The binder covers a patch of the DUF1203 domain-containing protein made of β-strands and neighbouring loops, where hydrophobic side chains lie among glycines and charged residues. It is a 66-residue minibinder that lays two helices against this surface.

Target sequence: MSYRITGLSPAPFTSLFGLSDAALAAQGAERVIADAPNCYPDRITMRDAEVGESLLLLNYQHQPASSPYQSSHAIFVLEGAETTYCAIDEIPPVMSHRLLSLRGFNAVDKIEDGRVVPGAEADATIRDMLDNDKIRYIHAHNAGHGCYAGLIERG

Starting binder: GLSEDEVLLRLAGKMEEFFKKGLFTEEEKNRLLDLYNKAMFKGDKEAYKELMEYADEKMAEKMAAQ

Computed backbone of the complex, before any changes:
Amino acid sequence: MSYRITGLSPAPFTSLFGLSDAALAAQGAERVIADAPNCYPDRITMRDAEVGESLLLLNYQHQPASSPYQSSHAIFVLEGAETTYCAIDEIPPVMSHRLLSLRGFNAVDKIEDGRVVPGAEADATIRDMLDNDKIRYIHAHNAGHGCYAGLIERG
Amino acid sequence: GLSEDEVLLRLAGKMEEFFKKGLFTEEEKNRLLDLYNKAMFKGDKEAYKELMEYADEKMAEKMAAQ
């Protein structure tokens, strides 16, 4: 079984890139300059920002389904990001360094299974979850802060 | 009062901190994760109680050893 991990498309965010701080605030977003390594995970390129890089902090609806599981969370996106991360059978370092909450959703967008696992050990857990045909996709969240981290699908 | 969901979220953060510092043995880590998964995703109230007691005991033990 192969799996694919995918970051967010930059398209919904490009209109925010380069805006003044006041214009960002008017749209509920905030510019943040990374001030420490490994603290600012970009959800488009699936890497931690380097010190000095600019990110936008914004509310993102990671589960838009019309269900009790509809949810959103604050996320970072790298300002100026152009290319969505996508890899087969590989866990990006931004996820492998963290404790993950993996939420497997079924065809009606309800949680079918869930696992908390260290990201460095997630490969086997992802394959085991996806062996269950009722799971259509997995949302990864950082377990300690609850924020959305990425999409995992059969590859 | 914190809800059980908020307690579990904060505990996951503490577990991550301790895992990164290498403070737990492999057996302790696996026990914590097993109890956490049952409490969080299976609605297992007995696992929730055991998790709180075990985490309290082991984290206090590791803090005292530092």

Every structure and every effect on binding described here is a computational prediction, not a measurement. Each round makes substitutions in the parent, the best design so far, and is judged against it. Substitutions are always in the binder, and residues numbered above 66 always belong to the target.

Problem: In round 1, what do K20P in helix 1 and L33K in helix 2 do to the starting design?

Solution: They are expected to hurt badly. In the parent, Leu33 rests against the target's Val116 and Pro118, while Lys20 grazes His97. The variant cannot be placed reliably. Proline may disrupt the helix, and lysine may be a poor partner for the hydrophobic pair.

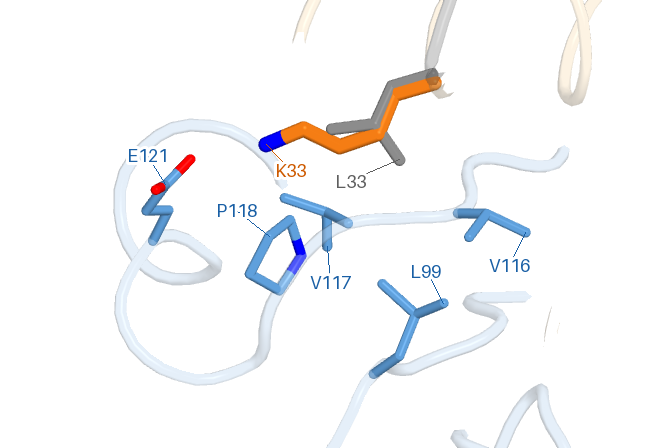
L33K overlaid on the parent's pose, with the old side chain in gray, the new one in orange and target residues, including Val116 and Pro118, in blue. Each close-up shows one of several predicted models, with close polar atoms joined by dashes; the text goes by what most predictions agree on, which may be fewer bonds.

Problem: Round 2 combines L9T, K29H and F41E. How does it fare?

Solution: The set is expected to hurt severely, and no dependable pose emerges. It alters three contacts at once: Leu9 against the target's Gly144 and His145, the salt bridge from Lys29 to Glu121, and Phe41 across Gly114, Arg115 and Val116. Losing the charge pair or the aromatic ring could explain the result.

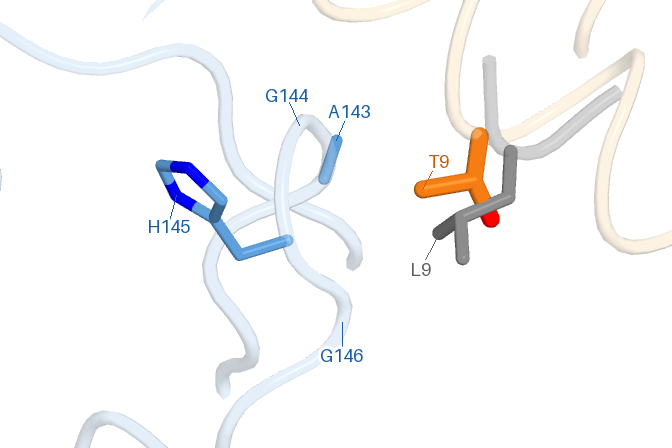
L9T beside the target loop from Ala143 to Gly146.

Problem: What follows from E16Q and K20Y, both in helix 1, in round 3?

Solution: They are expected to hurt greatly. Like Glu16, Gln16 lies against the target's Arg98 and Leu99 and hydrogen-bonds to the Leu99 backbone. Tyr20 gains packing against His97, as does binder Met15 against Leu99. However, Leu33 leaves Val116, and binder Lys42 loses its salt bridge to Asp113. These mixed changes do not readily explain so large a setback.

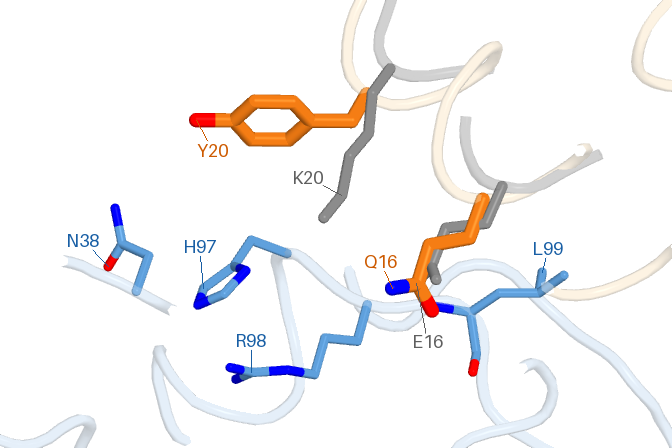
E16Q and K20Y with target His97, Arg98 and Leu99.

Problem: Round 4 exchanges aromatic rings through F19W and F41Y. What is the effect?

Solution: The exchange is expected to hurt considerably. Phe19 sits on the target's Leu99, whereas Trp19 meets His97, Arg98 and Pro118. Tyr41 keeps Gly114 and Arg115 and hydrogen-bonds to Ser101, but gives up Val116. Leu9 also loses Gly144. The new contacts may not make up for the lost hydrophobic packing on Leu99 and Val116.

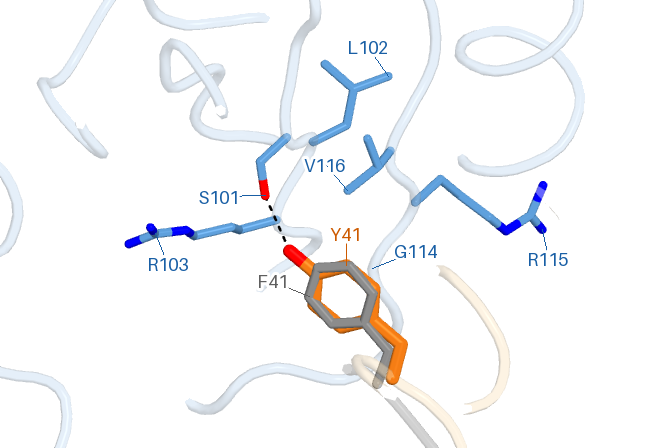
F41Y with target Ser101, Gly114, Arg115 and Val116.

Problem: How do A12Y and Y36V, one in each helix, perform in round 5?

Solution: They are expected to hurt sharply, leaving the binder's placement uncertain. The parent's Ala12 fits against target Ala143, and Tyr36 against Val116. Tyrosine may be too bulky for the first site, while valine is short for the second and less suited to a helix.

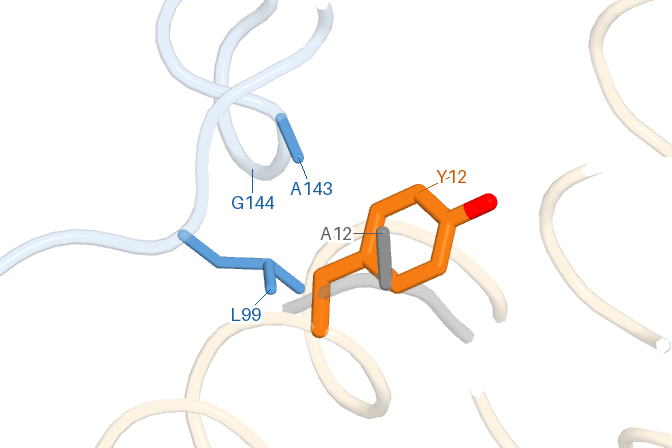
A12Y near target Leu99, Ala143 and Gly144.

Problem: What happens in round 6, with N37V and F41Q in helix 2?

Solution: This pair is expected to hurt a great deal. Asn37 touches the target's Arg115 and Val116 and hydrogen-bonds to the Val116 backbone, a bond that valine's side chain cannot make. Glutamine removes the ring covering the same strand. No reliable pose results, plausibly because both holds on that strand are weakened.

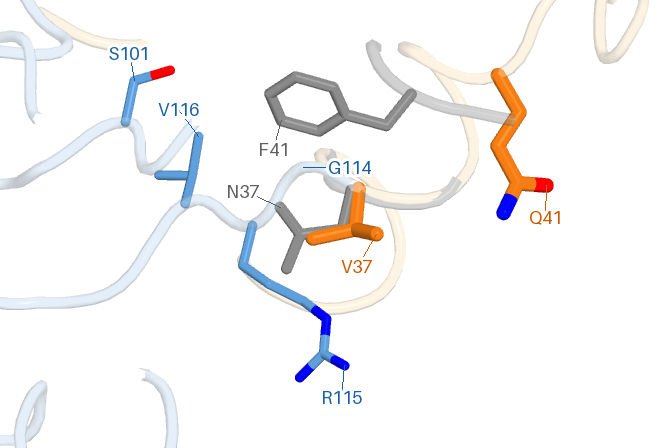
F41Q and N37V overlaid on the parent's pose, beside target Gly114, Arg115 and Val116.

Problem: Round 7 pairs L33E with F41L. Where does that lead?

Solution: Together they are expected to hurt badly, with no trustworthy placement. Glutamate would bring a charge to the target's nonpolar Val116 and Pro118, and leucine probably covers Gly114 to Val116 less well than a flat ring does.

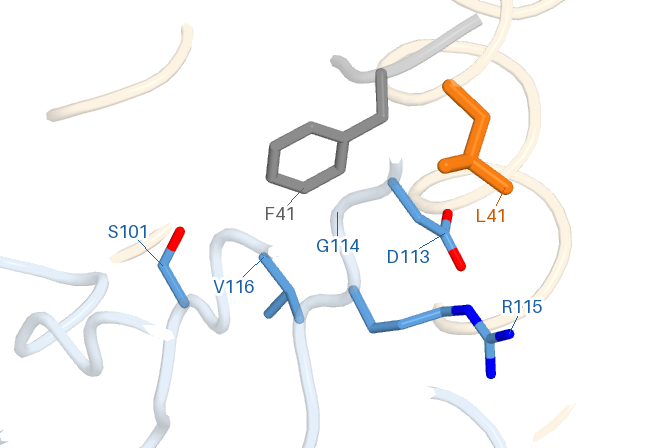
F41L overlaid on the parent's pose, near target Ser101 and Asp113 to Val116.

Problem: What do E16Q, F19H and F41V do in round 8?

Solution: The trio is expected to hurt severely, and its position on the target is unresolved. Both of the parent's contacts with target Leu99 are altered, and the side chain over Gly114 shrinks. A more polar His19 and a smaller Val41 may bury too little hydrophobic surface.

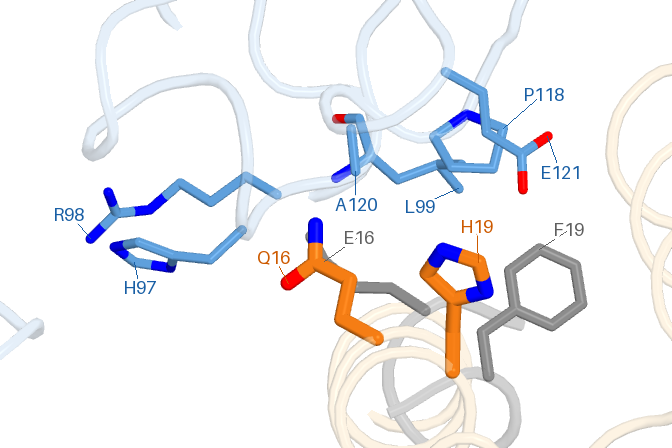
E16Q and F19H with target His97, Arg98, Leu99 and Pro118.

Problem: Round 9 puts F19K and K20R side by side in helix 1. With what result?

Solution: They are expected to hurt greatly, and yield no credible pose. Arginine preserves the charge near target His97, so the likelier cause is replacing the ring on Leu99 with a charged lysine, though the two changes are not tested apart.

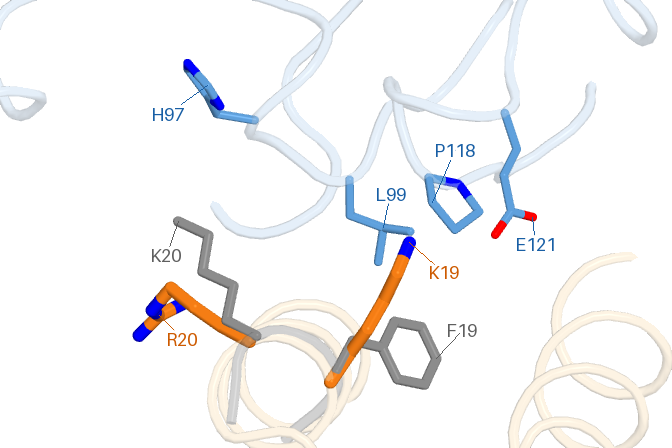
F19K and K20R overlaid on the parent's pose, with target His97, Leu99, Pro118 and Glu121.

Problem: How does the design respond to L9M, A12R and L33F in round 10?

Solution: These are expected to hurt considerably, and the new contacts cannot be established. Arginine may crowd target Ala143, where alanine fits. Methionine and phenylalanine stay hydrophobic but change the shapes offered to His145 and Pro118, respectively.

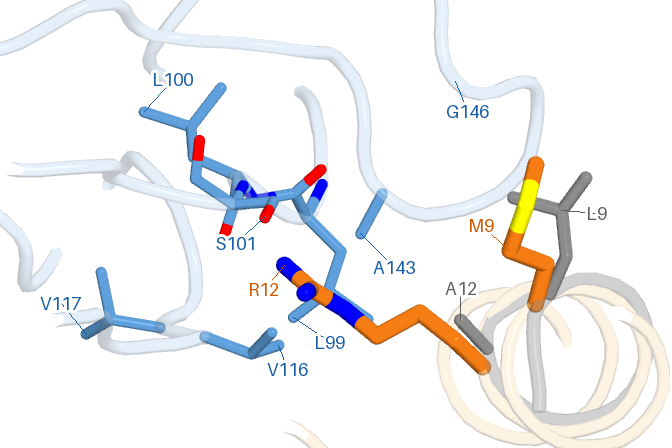
L9M and A12R overlaid on the parent's pose, with target residues including Leu99, Ala143 and Gly146.

Problem: Round 11 brings L9H, K20L and N37I. What comes of it?

Solution: The combination is expected to hurt sharply, giving no settled pose. Histidine replaces the leucine against target Gly144 and His145, and a nonpolar side chain arrives near His97. Isoleucine cannot reproduce Asn37's hydrogen bond to the Val116 backbone, a possible cause shared with round 6.

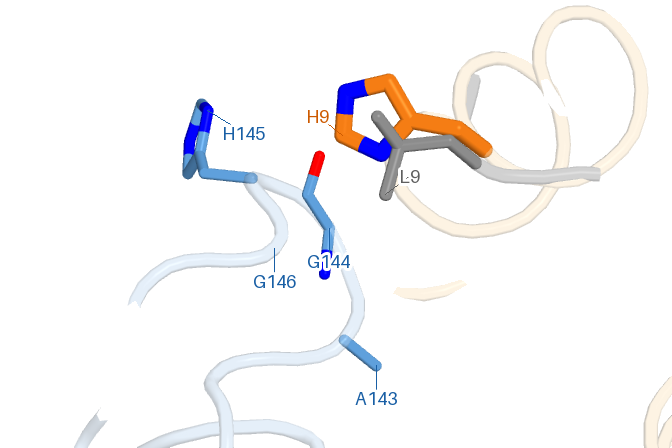
L9H overlaid on the parent's pose, beside target Ala143 to Gly146.

Problem: Round 12 brings L9Q, K20N and Y36L. How do they fare?

Solution: They are expected to help, and all three pass into the new parent. Where Lys20 only brushes target His97, Asn20 hydrogen-bonds to its backbone. Leu36 maintains the contact with Val116, while Gln9 merely skims the loop from Ala143 to Gly146. Leu33 loses Val116, and Asn37 keeps its hydrogen bond but no longer packs against Arg115 or Val116. The added backbone bond may outweigh the lost packing, although no substitution can be credited alone.

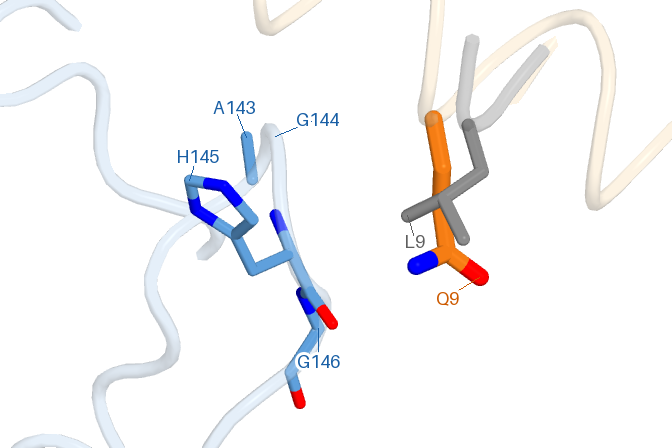
L9Q beside target Ala143, Gly144, His145 and Gly146.

Problem: What do Q9F, F18I and L33M do to this parent in round 13?

Solution: They are expected to hurt badly. Phe9 settles on target His145, Met33 reaches Leu99, Val116 and Val117 as well as Pro118, and Asn37 regains packing on Val116. Binder position 18 has no lasting target contact before or after. The interface gains contacts, so these leave the outcome unexplained.

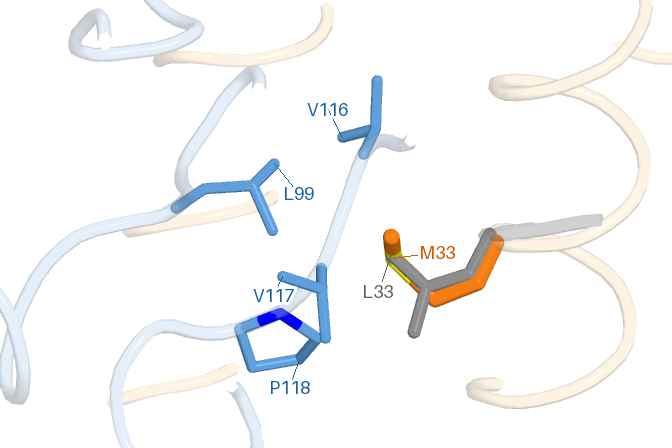
L33M among target Leu99, Val116, Val117 and Pro118.

Problem: In round 14, what is the effect of R10A, L33Y and F41Y?

Solution: The three are expected to hurt severely, and the binder has no dependable placement. Arg10, in helix 1, only grazes target Gly144. More plausibly, Tyr33 is too large beside Pro118, or Tyr41 fits its strand differently, as in round 4.

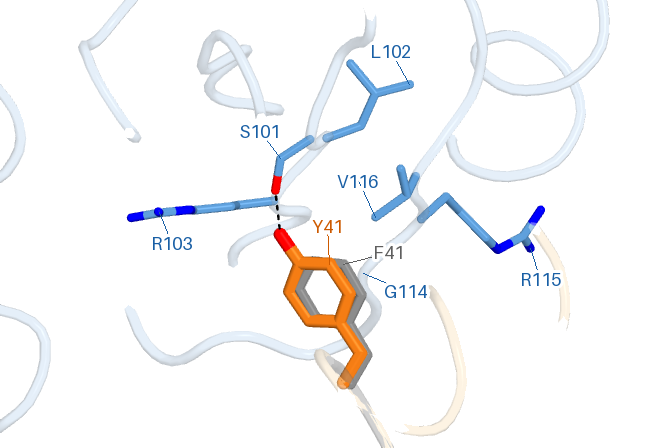
F41Y with target Ser101 to Arg103 and Gly114 to Val116.

Problem: Round 15 changes helix 2 with K29L, L36A and M40F. What happens?

Solution: This is expected to hurt, though less than the earlier setbacks, and the binder adopts a different pose. Leu29 cannot form the salt bridge to target Glu121 and instead skims Ser101, Arg103 and Val116. Ala36 leaves Val116 and brushes Leu99, while Phe40 loses Met40's faint contacts with Val116 and Ala143. The charge pair and Leu36 may help set the helix's position.

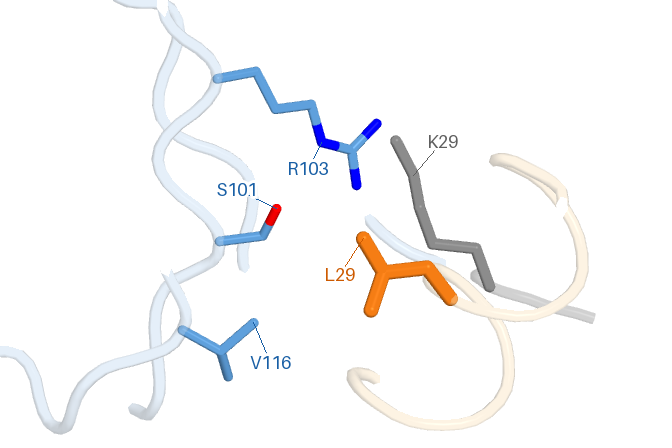
K29L with the old binder overlaid on the new pose, near target Ser101, Arg103 and Val116.

Problem: How do N20S and F41D perform in round 16?

Solution: They are expected to hurt greatly. Ser20 loses the bond to the target's His97 backbone, perhaps because it is too short, and Asp41 makes no lasting contact where the ring covered Gly114 to Val116. New packing of Asn37 and Met40 against Val116 apparently does not compensate.

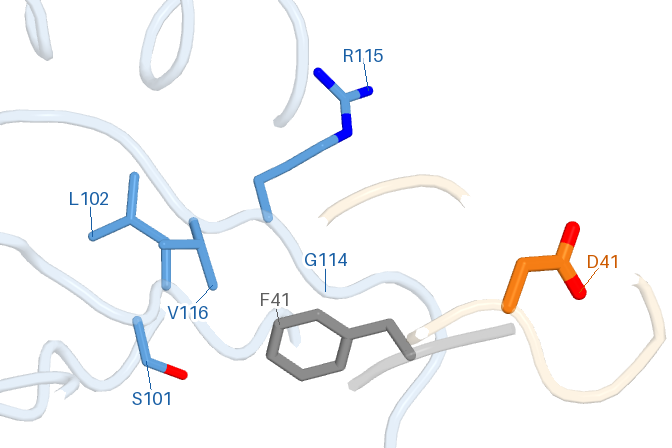
F41D near target Ser101, Gly114, Arg115 and Val116.

Problem: Round 17 joins Q9F to F19K. What is the outcome?

Solution: The pair is expected to hurt a great deal, leaving no reliable pose. A ring replaces the glutamine skimming the target's His145 loop, and lysine replaces the ring on Leu99. Each has appeared in another losing variant, so either could contribute, though a charge seems especially ill suited to Leu99.

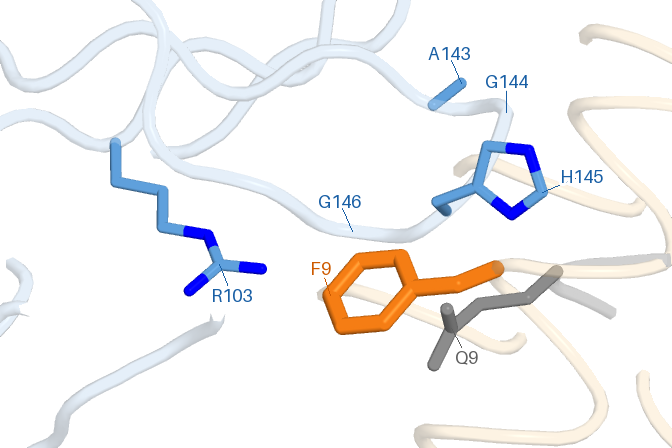
Q9F near target Arg103 and Ala143 to Gly146.

Problem: What about L33Y with F41L in round 18?

Solution: These are expected to hurt considerably, and the binder's placement is uncertain. The leucine on target Pro118 becomes aromatic, and the ring over Gly114 to Val116 becomes aliphatic. Neither adds a charge, which suggests that shape matters at one or both sites.

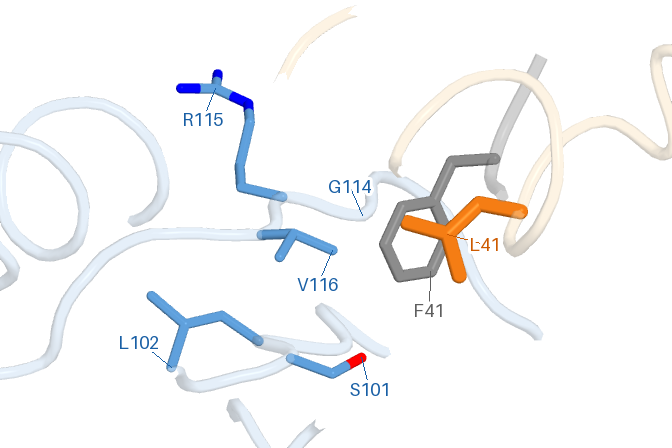
F41L with target Ser101, Leu102 and Gly114 to Val116.

Problem: What about N20H with N37Q in round 19?

Solution: These are expected to help, and both are kept. His20 preserves the hydrogen bond to the target's His97 backbone. Gln37 preserves the one to the Val116 backbone and restores packing against Arg115 and Val116. Its extra methylene may let it bond and pack together, but its share cannot be separated from that of His20.

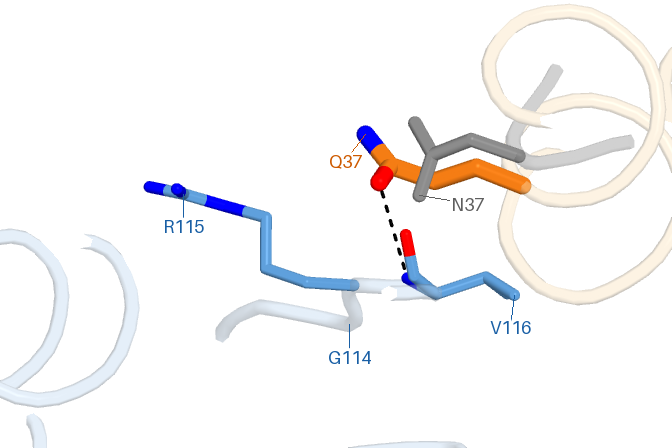
N37Q beside target Gly114, Arg115 and Val116.

The round 19 design is the best overall. It differs from the start by L9Q, K20H, Y36L and N37Q, is predicted to bind better, and has a confidently modelled interface.

Final binder: GLSEDEVLQRLAGKMEEFFHKGLFTEEEKNRLLDLLQKAMFKGDKEAYKELMEYADEKMAEKMAAQ

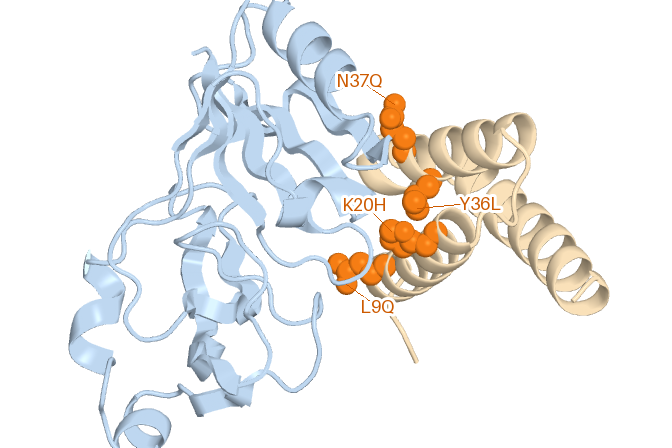
The whole final complex, with the target in pale blue, the binder in pale orange and side chains that differ from the start as orange spheres.

What does this target want from a binder? The predictions favor polar side chains that reach its backbone: Glu16 to Leu99, histidine or asparagine at position 20 to His97, and glutamine or asparagine at position 37 to Val116. Around these bonds they favor well-fitted hydrophobic residues, with a small Ala12 on Ala143, Phe19 on Leu99, Leu33 on Pro118, Leu36 on Val116, and Phe41 across Arg103 and Gly114 to Val116. Lys29 supplies a positive partner for Glu121, while close packing at position 9 appears dispensable.

Because substitutions always come in groups here, each preference is an inference. Still, every variant that replaces Ala12, Glu16, Phe19, Leu33 or Phe41 is expected to hurt greatly. The predictions favor keeping those residues and avoiding charge or extra bulk at positions 12, 19, 33 and 41, as well as side chains at 20 and 37 that cannot hydrogen-bond to the target's backbone.